Binder recognition of a methionine-rich site on a Sphingomonas DUF2059 protein

Methionine side chains are flexible and largely nonpolar, so a surface lined with them offers neither a rigid shape nor many hydrogen-bonding partners. Such was the problem posed by this mostly helical site on a DUF2059 domain-containing protein from Sphingomonas.

Target sequence: MKALLLLTATLLGATPALAQAPVAPAAAVQPVDPARLALAEKTVVVLVPEGVYLRLMQKQFPAMMDAMVANMDVAMPGGREKARAADPAFDERLRIMSRVMGEEMGPLMARMEPSLRIGMARALARRFDTRQLGDLNAFFATSSGKAFGEQFISLFADPEIMGEMMKAMPMMMQEMPRIMKKVEAATAHLPKPPKPKGEDE

Starting minibinder, 84 residues: SDDDALGLDGFWDYLFYGLRMFFFLMFFPLIVAEASNEAEEAAEEGDFEKAEEVLEKAEDFLQKELEIFQKMPEKVQKKLKKLQ

All structures and binding effects described here were predicted by computation, and none was measured in an experiment. Each step applied mutations to the running best, and these were carried forward only if predicted binding became stronger. Mutated positions always belong to the binder.

1. G7A and G18N replaced two glycines in the binder's first helix. Their original contacts were unknown, because the starting design could not be placed reliably on the target. Predicted binding became far stronger, and this variant became the running best. A7 lay against target K82, and N18 against target M68. Removing flexible glycines probably steadied the helix while adding contact surface, though the two contributions could not be separated.

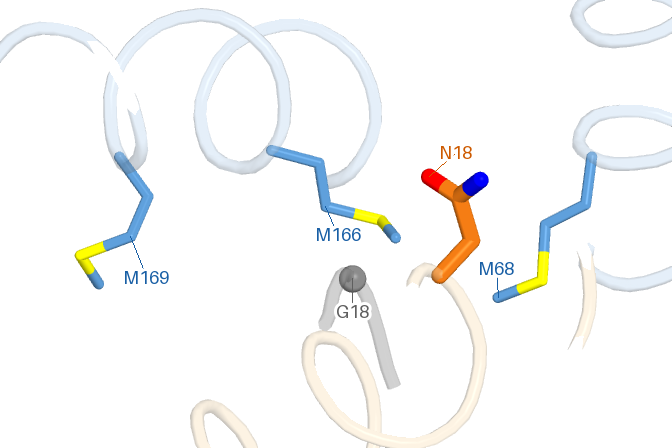
G18N is shown with the old side chain in gray, the new one in orange, and target M68, M166 and M169 in blue. In every panel, a dashed line is a polar contact in that particular model; only those that persist from model to model count as bonds in the text.

2. F22W and F24Y altered two aromatic residues in the first helix. F22 had nestled among target F61, M64, M68, A157, M162 and M166, whereas F24 only grazed target M169. The pair was predicted to be harmful and was dropped. In a shifted pose, W22 exchanged target M166 for M57, and Y24 had no lasting partner. The larger indole may have fitted the pocket poorly.

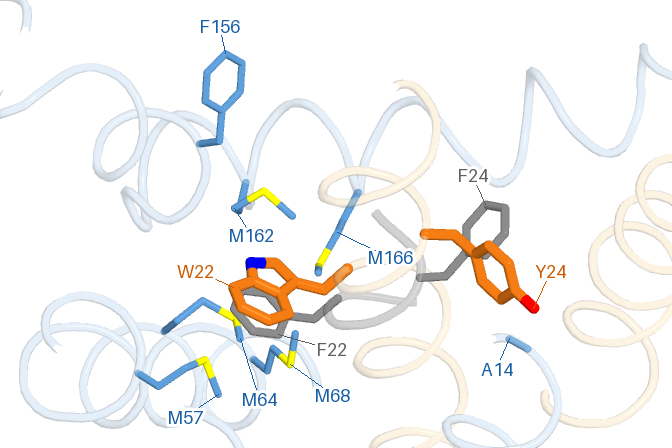
F22W and F24Y are shown with target residues including M57, M64, M68, M162 and M166.

3. F23M and F27E replaced first-helix rings that had touched target M57, F61 and M105, and target M105, L108, M109 and M112, respectively. Predicted binding weakened, so neither was kept. M23 retained only target M105, which E27 scarcely reached, and nearby binder residues also lost contacts. Reduced aromatic packing and a charge in nonpolar surroundings were both plausible causes.

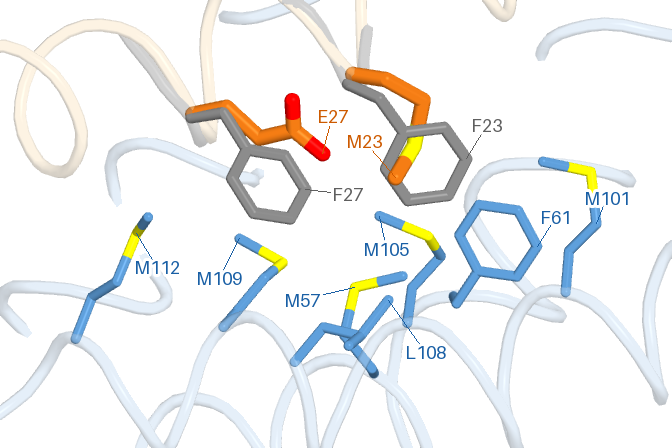
F23M and F27E are shown with target M57, F61, M105, L108, M109 and M112.

4. G10T and F69I changed one position in each helix. G10 had made marginal contact with target M76, as had F69 with target M173. Together the mutations were predicted to be helpful, and both entered the running best. Binder T10 now rested on target M76, while I69 had no consistent contact. Binder F11 reached target L94 and binder I31 reached target M112, so fuller packing along the first helix may have explained the gain.

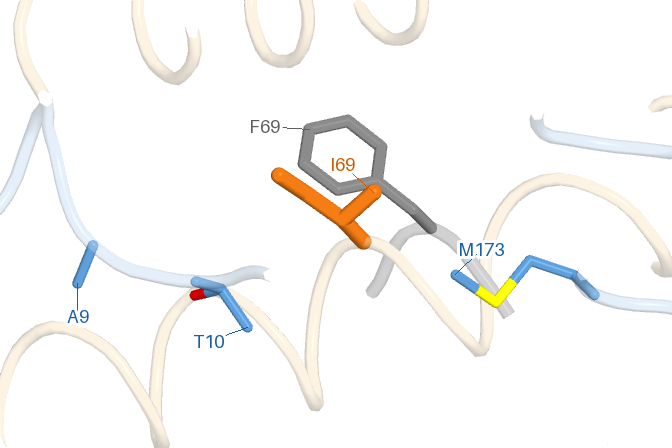
F69I is shown with target A9, T10 and M173.

5. D4L replaced an aspartate near the binder's amino terminus that lay against target K82 and A86, and L66Y a second-helix leucine that brushed target M173. Predicted binding was essentially unchanged, and the running best stood. The pose moved, L4 added target A85, and Y66 met target M1. Losses elsewhere, including the salt bridge from binder D3 to target K82, possibly offset these gains.

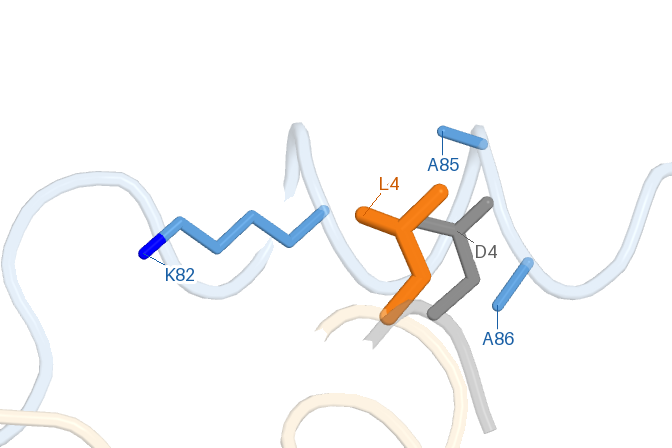
D4L is shown with target K82, A85 and A86.

6. I31Q made a first-helix contact with target M112 polar, while E59F put a ring at a second-helix position with no regular partner. The variant had weaker predicted binding and was set aside. Q31 still touched target M112, and F59 met target M1, L4 and L5 in an altered pose. The amide may have suited methionine poorly, or the new ring may have drawn the binder out of position.

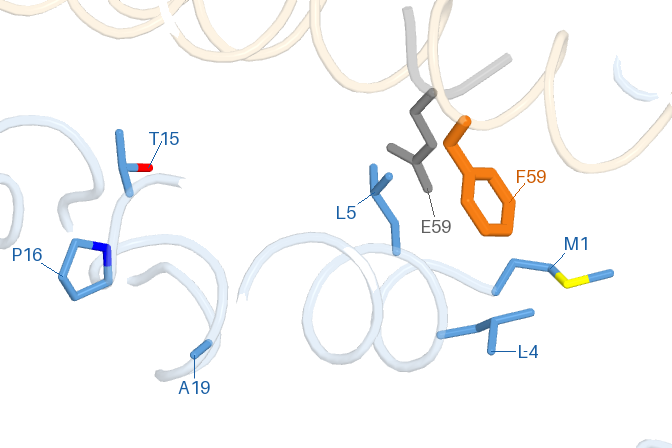
E59F is shown with target residues including M1, L4 and L5.

7. A5K and L8Y lay early in the first helix, where A5 had skimmed target A86 and L8 had covered target A83, A86, D87 and F90. They were predicted to be harmless, but offered no gain and were not kept. K5 stayed peripheral, while Y8 preserved the leucine's contacts and hydrogen-bonded to target D87. That bond perhaps only repaid the cost of displacing water.

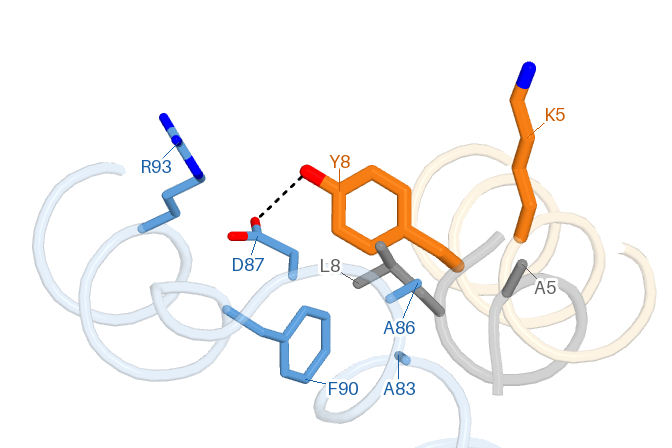
L8Y and A5K are shown with target A83, A86, D87, F90 and R93.

8. E65Q and Q70K changed the second helix, where E65 had touched target L6 and T10, and Q70 target M173. Predicted binding held level, leaving the running best in place. As the pose shifted, Q65 disengaged and K70 stayed on target M173. The contacts at position 65 therefore seemed dispensable.

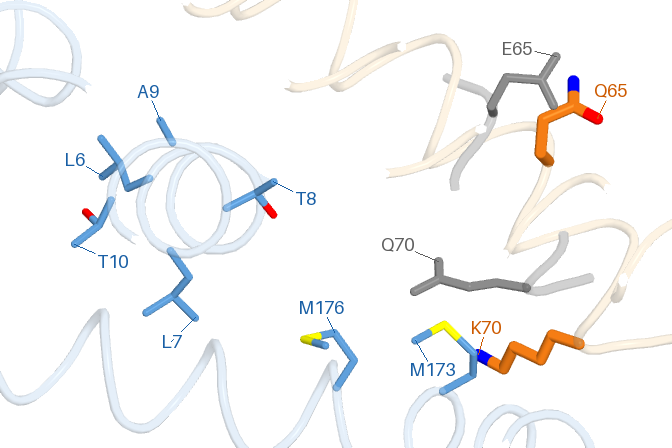
Q70K and E65Q are shown with target residues including L6, T10 and M173.

9. D4Q and W12M returned to the first helix. D4 had adjoined target K82 and A86, and W12 had spanned target F90, R93, L94 and M97. The pair was predicted to be neutral and was not retained. Q4 touched target A85 and A86, while M12 kept only target L94. A change of pose brought binder Y14 onto target M166, M169 and M173, which may have compensated.

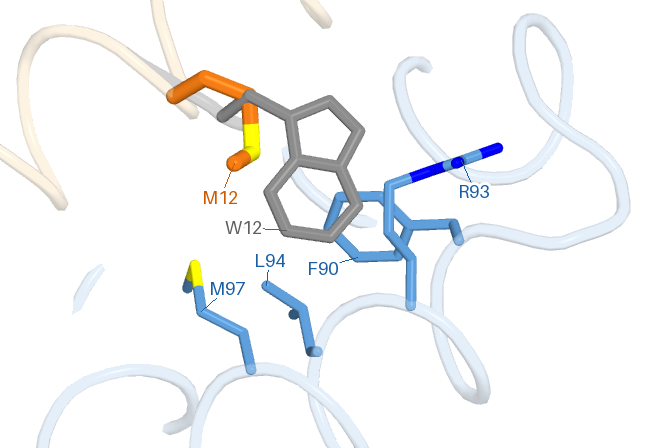
W12M is shown with target F90, R93, L94 and M97.

10. L8I reshaped the side chain lying on target A83, A86, D87 and F90, and E65F replaced the one beside target L6 and T10. Weaker predicted binding ruled out the pair. I8 lost target D87 and F90, F65 found no stable partner, and binder D3 and D4 both left target K82. Since the contacts at position 65 had been shed harmlessly in step 8, isoleucine's branching near the backbone was a plausible, though unproven, cause.

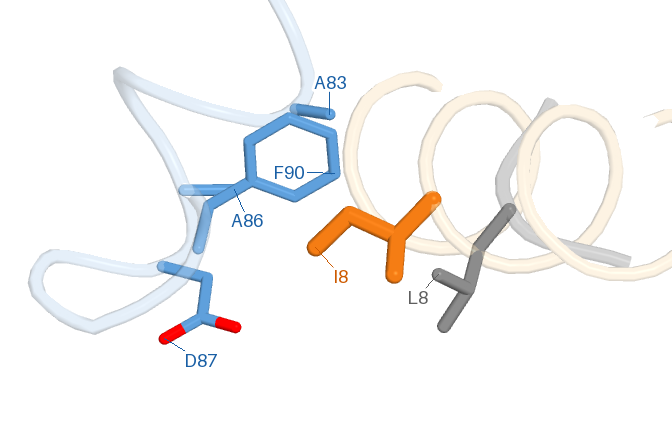
L8I is shown with target A83, A86, D87 and F90.

11. F11H and L25V changed first-helix residues that had contacted target M72, M76, R80, F90 and L94, and target M162 and M165, respectively. Predicted binding stayed about the same, as did the running best. In a different pose, H11 traded target L94 for G79 and hydrogen-bonded to the backbone of target R80, while V25 kept only target M165. The new contacts may have balanced those lost.

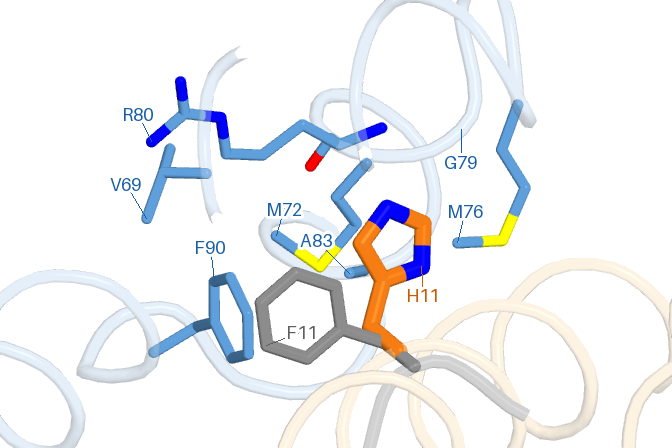
F11H is shown with target residues including M72, M76, G79, R80 and F90.

12. F16M in the first helix and P73H in the second replaced residues that had no persistent contact with the target. Predicted binding grew stronger, and both were carried forward. The binder resettled with M16 on target M97 and H73 on target P170. Flexible methionine may have reached where a rigid ring could not, and removing proline may have regularized the second helix.

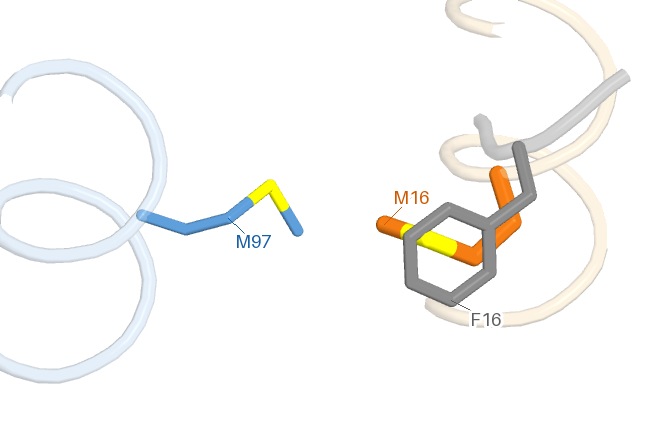
F16M is shown with target M97.

13. F22Y added a hydroxyl to the ring among target F61, M64, M68, A157 and M162, while Q63K changed a second-helix contact with target M1. The mutations were predicted to be harmless, without earning a place in the running best. Y22 lost target A157 but gained M57 and M166, and K63 disengaged. The pocket apparently had room for a small addition.

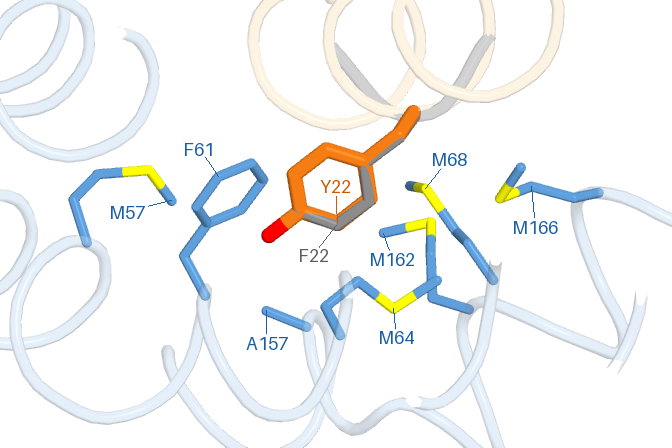
F22Y is shown with target M57, F61, M64, M68, A157, M162 and M166.

14. M26L and A43S both fell in the first helix, where M26 had met target M109, A157 and M162, and A43 had no regular contact. Little changed in predicted binding, and neither was kept. L26 exchanged target M162 for L56, while S43 remained unengaged. One nonpolar chain seemed to serve as well as the other.

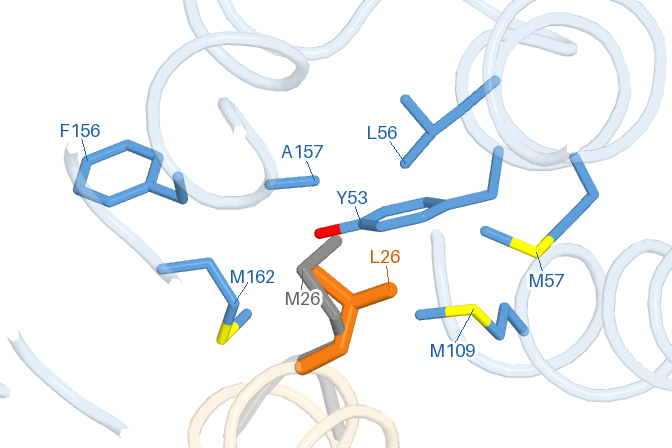
M26L is shown with target residues including L56, M109, A157 and M162.

15. Y14R and L30F replaced a first-helix tyrosine on target M72, A75 and M76 and a leucine on target Y53, M109, M112 and L116. This combination was predicted to be harmful and was discarded. R14 hydrogen-bonded to the backbone of target M72 but lost A75 and M76, and binder T10 also left target M76. F30 kept the leucine's partners. Lost packing around position 14 was a likely cause, although crowding by F30 could not be excluded.

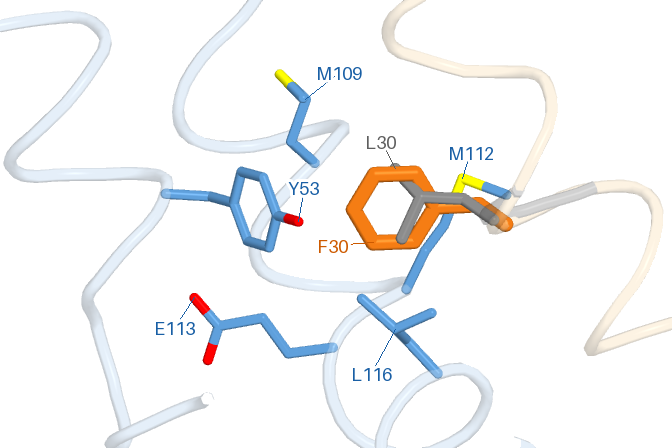
L30F is shown with target Y53, M109, M112, E113 and L116.

16. Y17F trimmed a first-helix residue at the fringe of target P170, and M26W enlarged the one on target M109, A157 and M162. Predicted binding was about equal, so the running best remained. F17 stayed marginal, while W26 added target Y53, L56, I153 and F156 in a shifted pose. The contacts did not explain why this broader packing brought no gain.

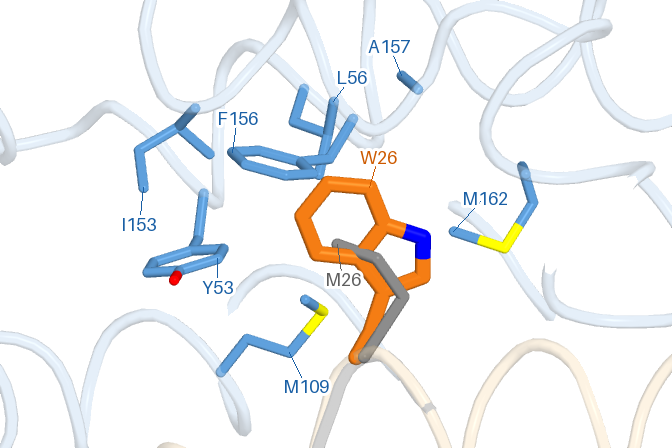
M26W is shown with target Y53, L56, M109, I153, F156, A157 and M162.

The best design overall came from step 12 and carried G7A, G10T, F16M, G18N, F69I and P73H. Its predicted binding was far stronger than that of the start, and its interface was modelled with confidence.

Final sequence: SDDDALALDTFWDYLMYNLRMFFFLMFFPLIVAEASNEAEEAAEEGDFEKAEEVLEKAEDFLQKELEIIQKMHEKVQKKLKKLQ

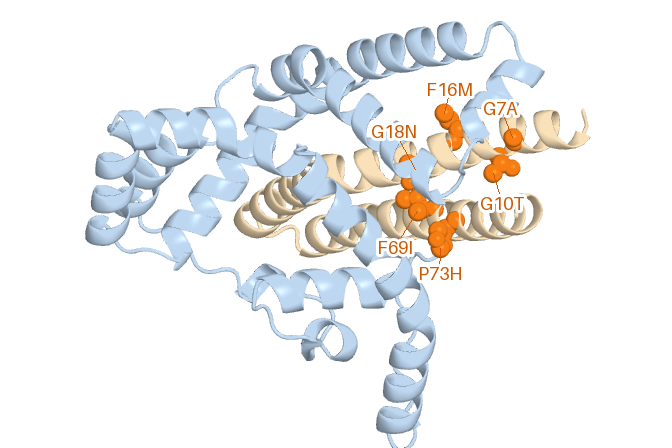
The final complex is shown with the target in pale blue, the binder in pale orange, and side chains that differ from the start as orange spheres.

The predictions favored a long first helix with a broad nonpolar face. Binder L8, F11, W12, Y14, L15, L19, F22, F23, M26, F27 and L30 carried much of the interface, pairing aromatic and aliphatic side chains with the target's methionine-rich surface. Salt bridges lay at the ends, from binder D3 to target K82 and from binder E40 to target R122 and R126. Each helpful pair removed a helical glycine or proline, and the favored design had small or medium side chains at 7, 10 and 18, methionine at 16, isoleucine at 69 and histidine at 73.

Within the pairs tested, leucine or tyrosine suited position 8, phenylalanine or tyrosine suited 22, and several nonpolar sizes suited 26, while 11 and 12 tolerated histidine and methionine, respectively. The predictions argued against variants with isoleucine at 8, tryptophan at 22 or glutamine at 31, and against those that gave up the rings at 14, 23 and 27, although none of these mutations was tested alone. Overall, they favored continuous nonpolar packing with charges kept to the edges, and extra bulk or hydrogen bonds gave no assurance of stronger predicted binding.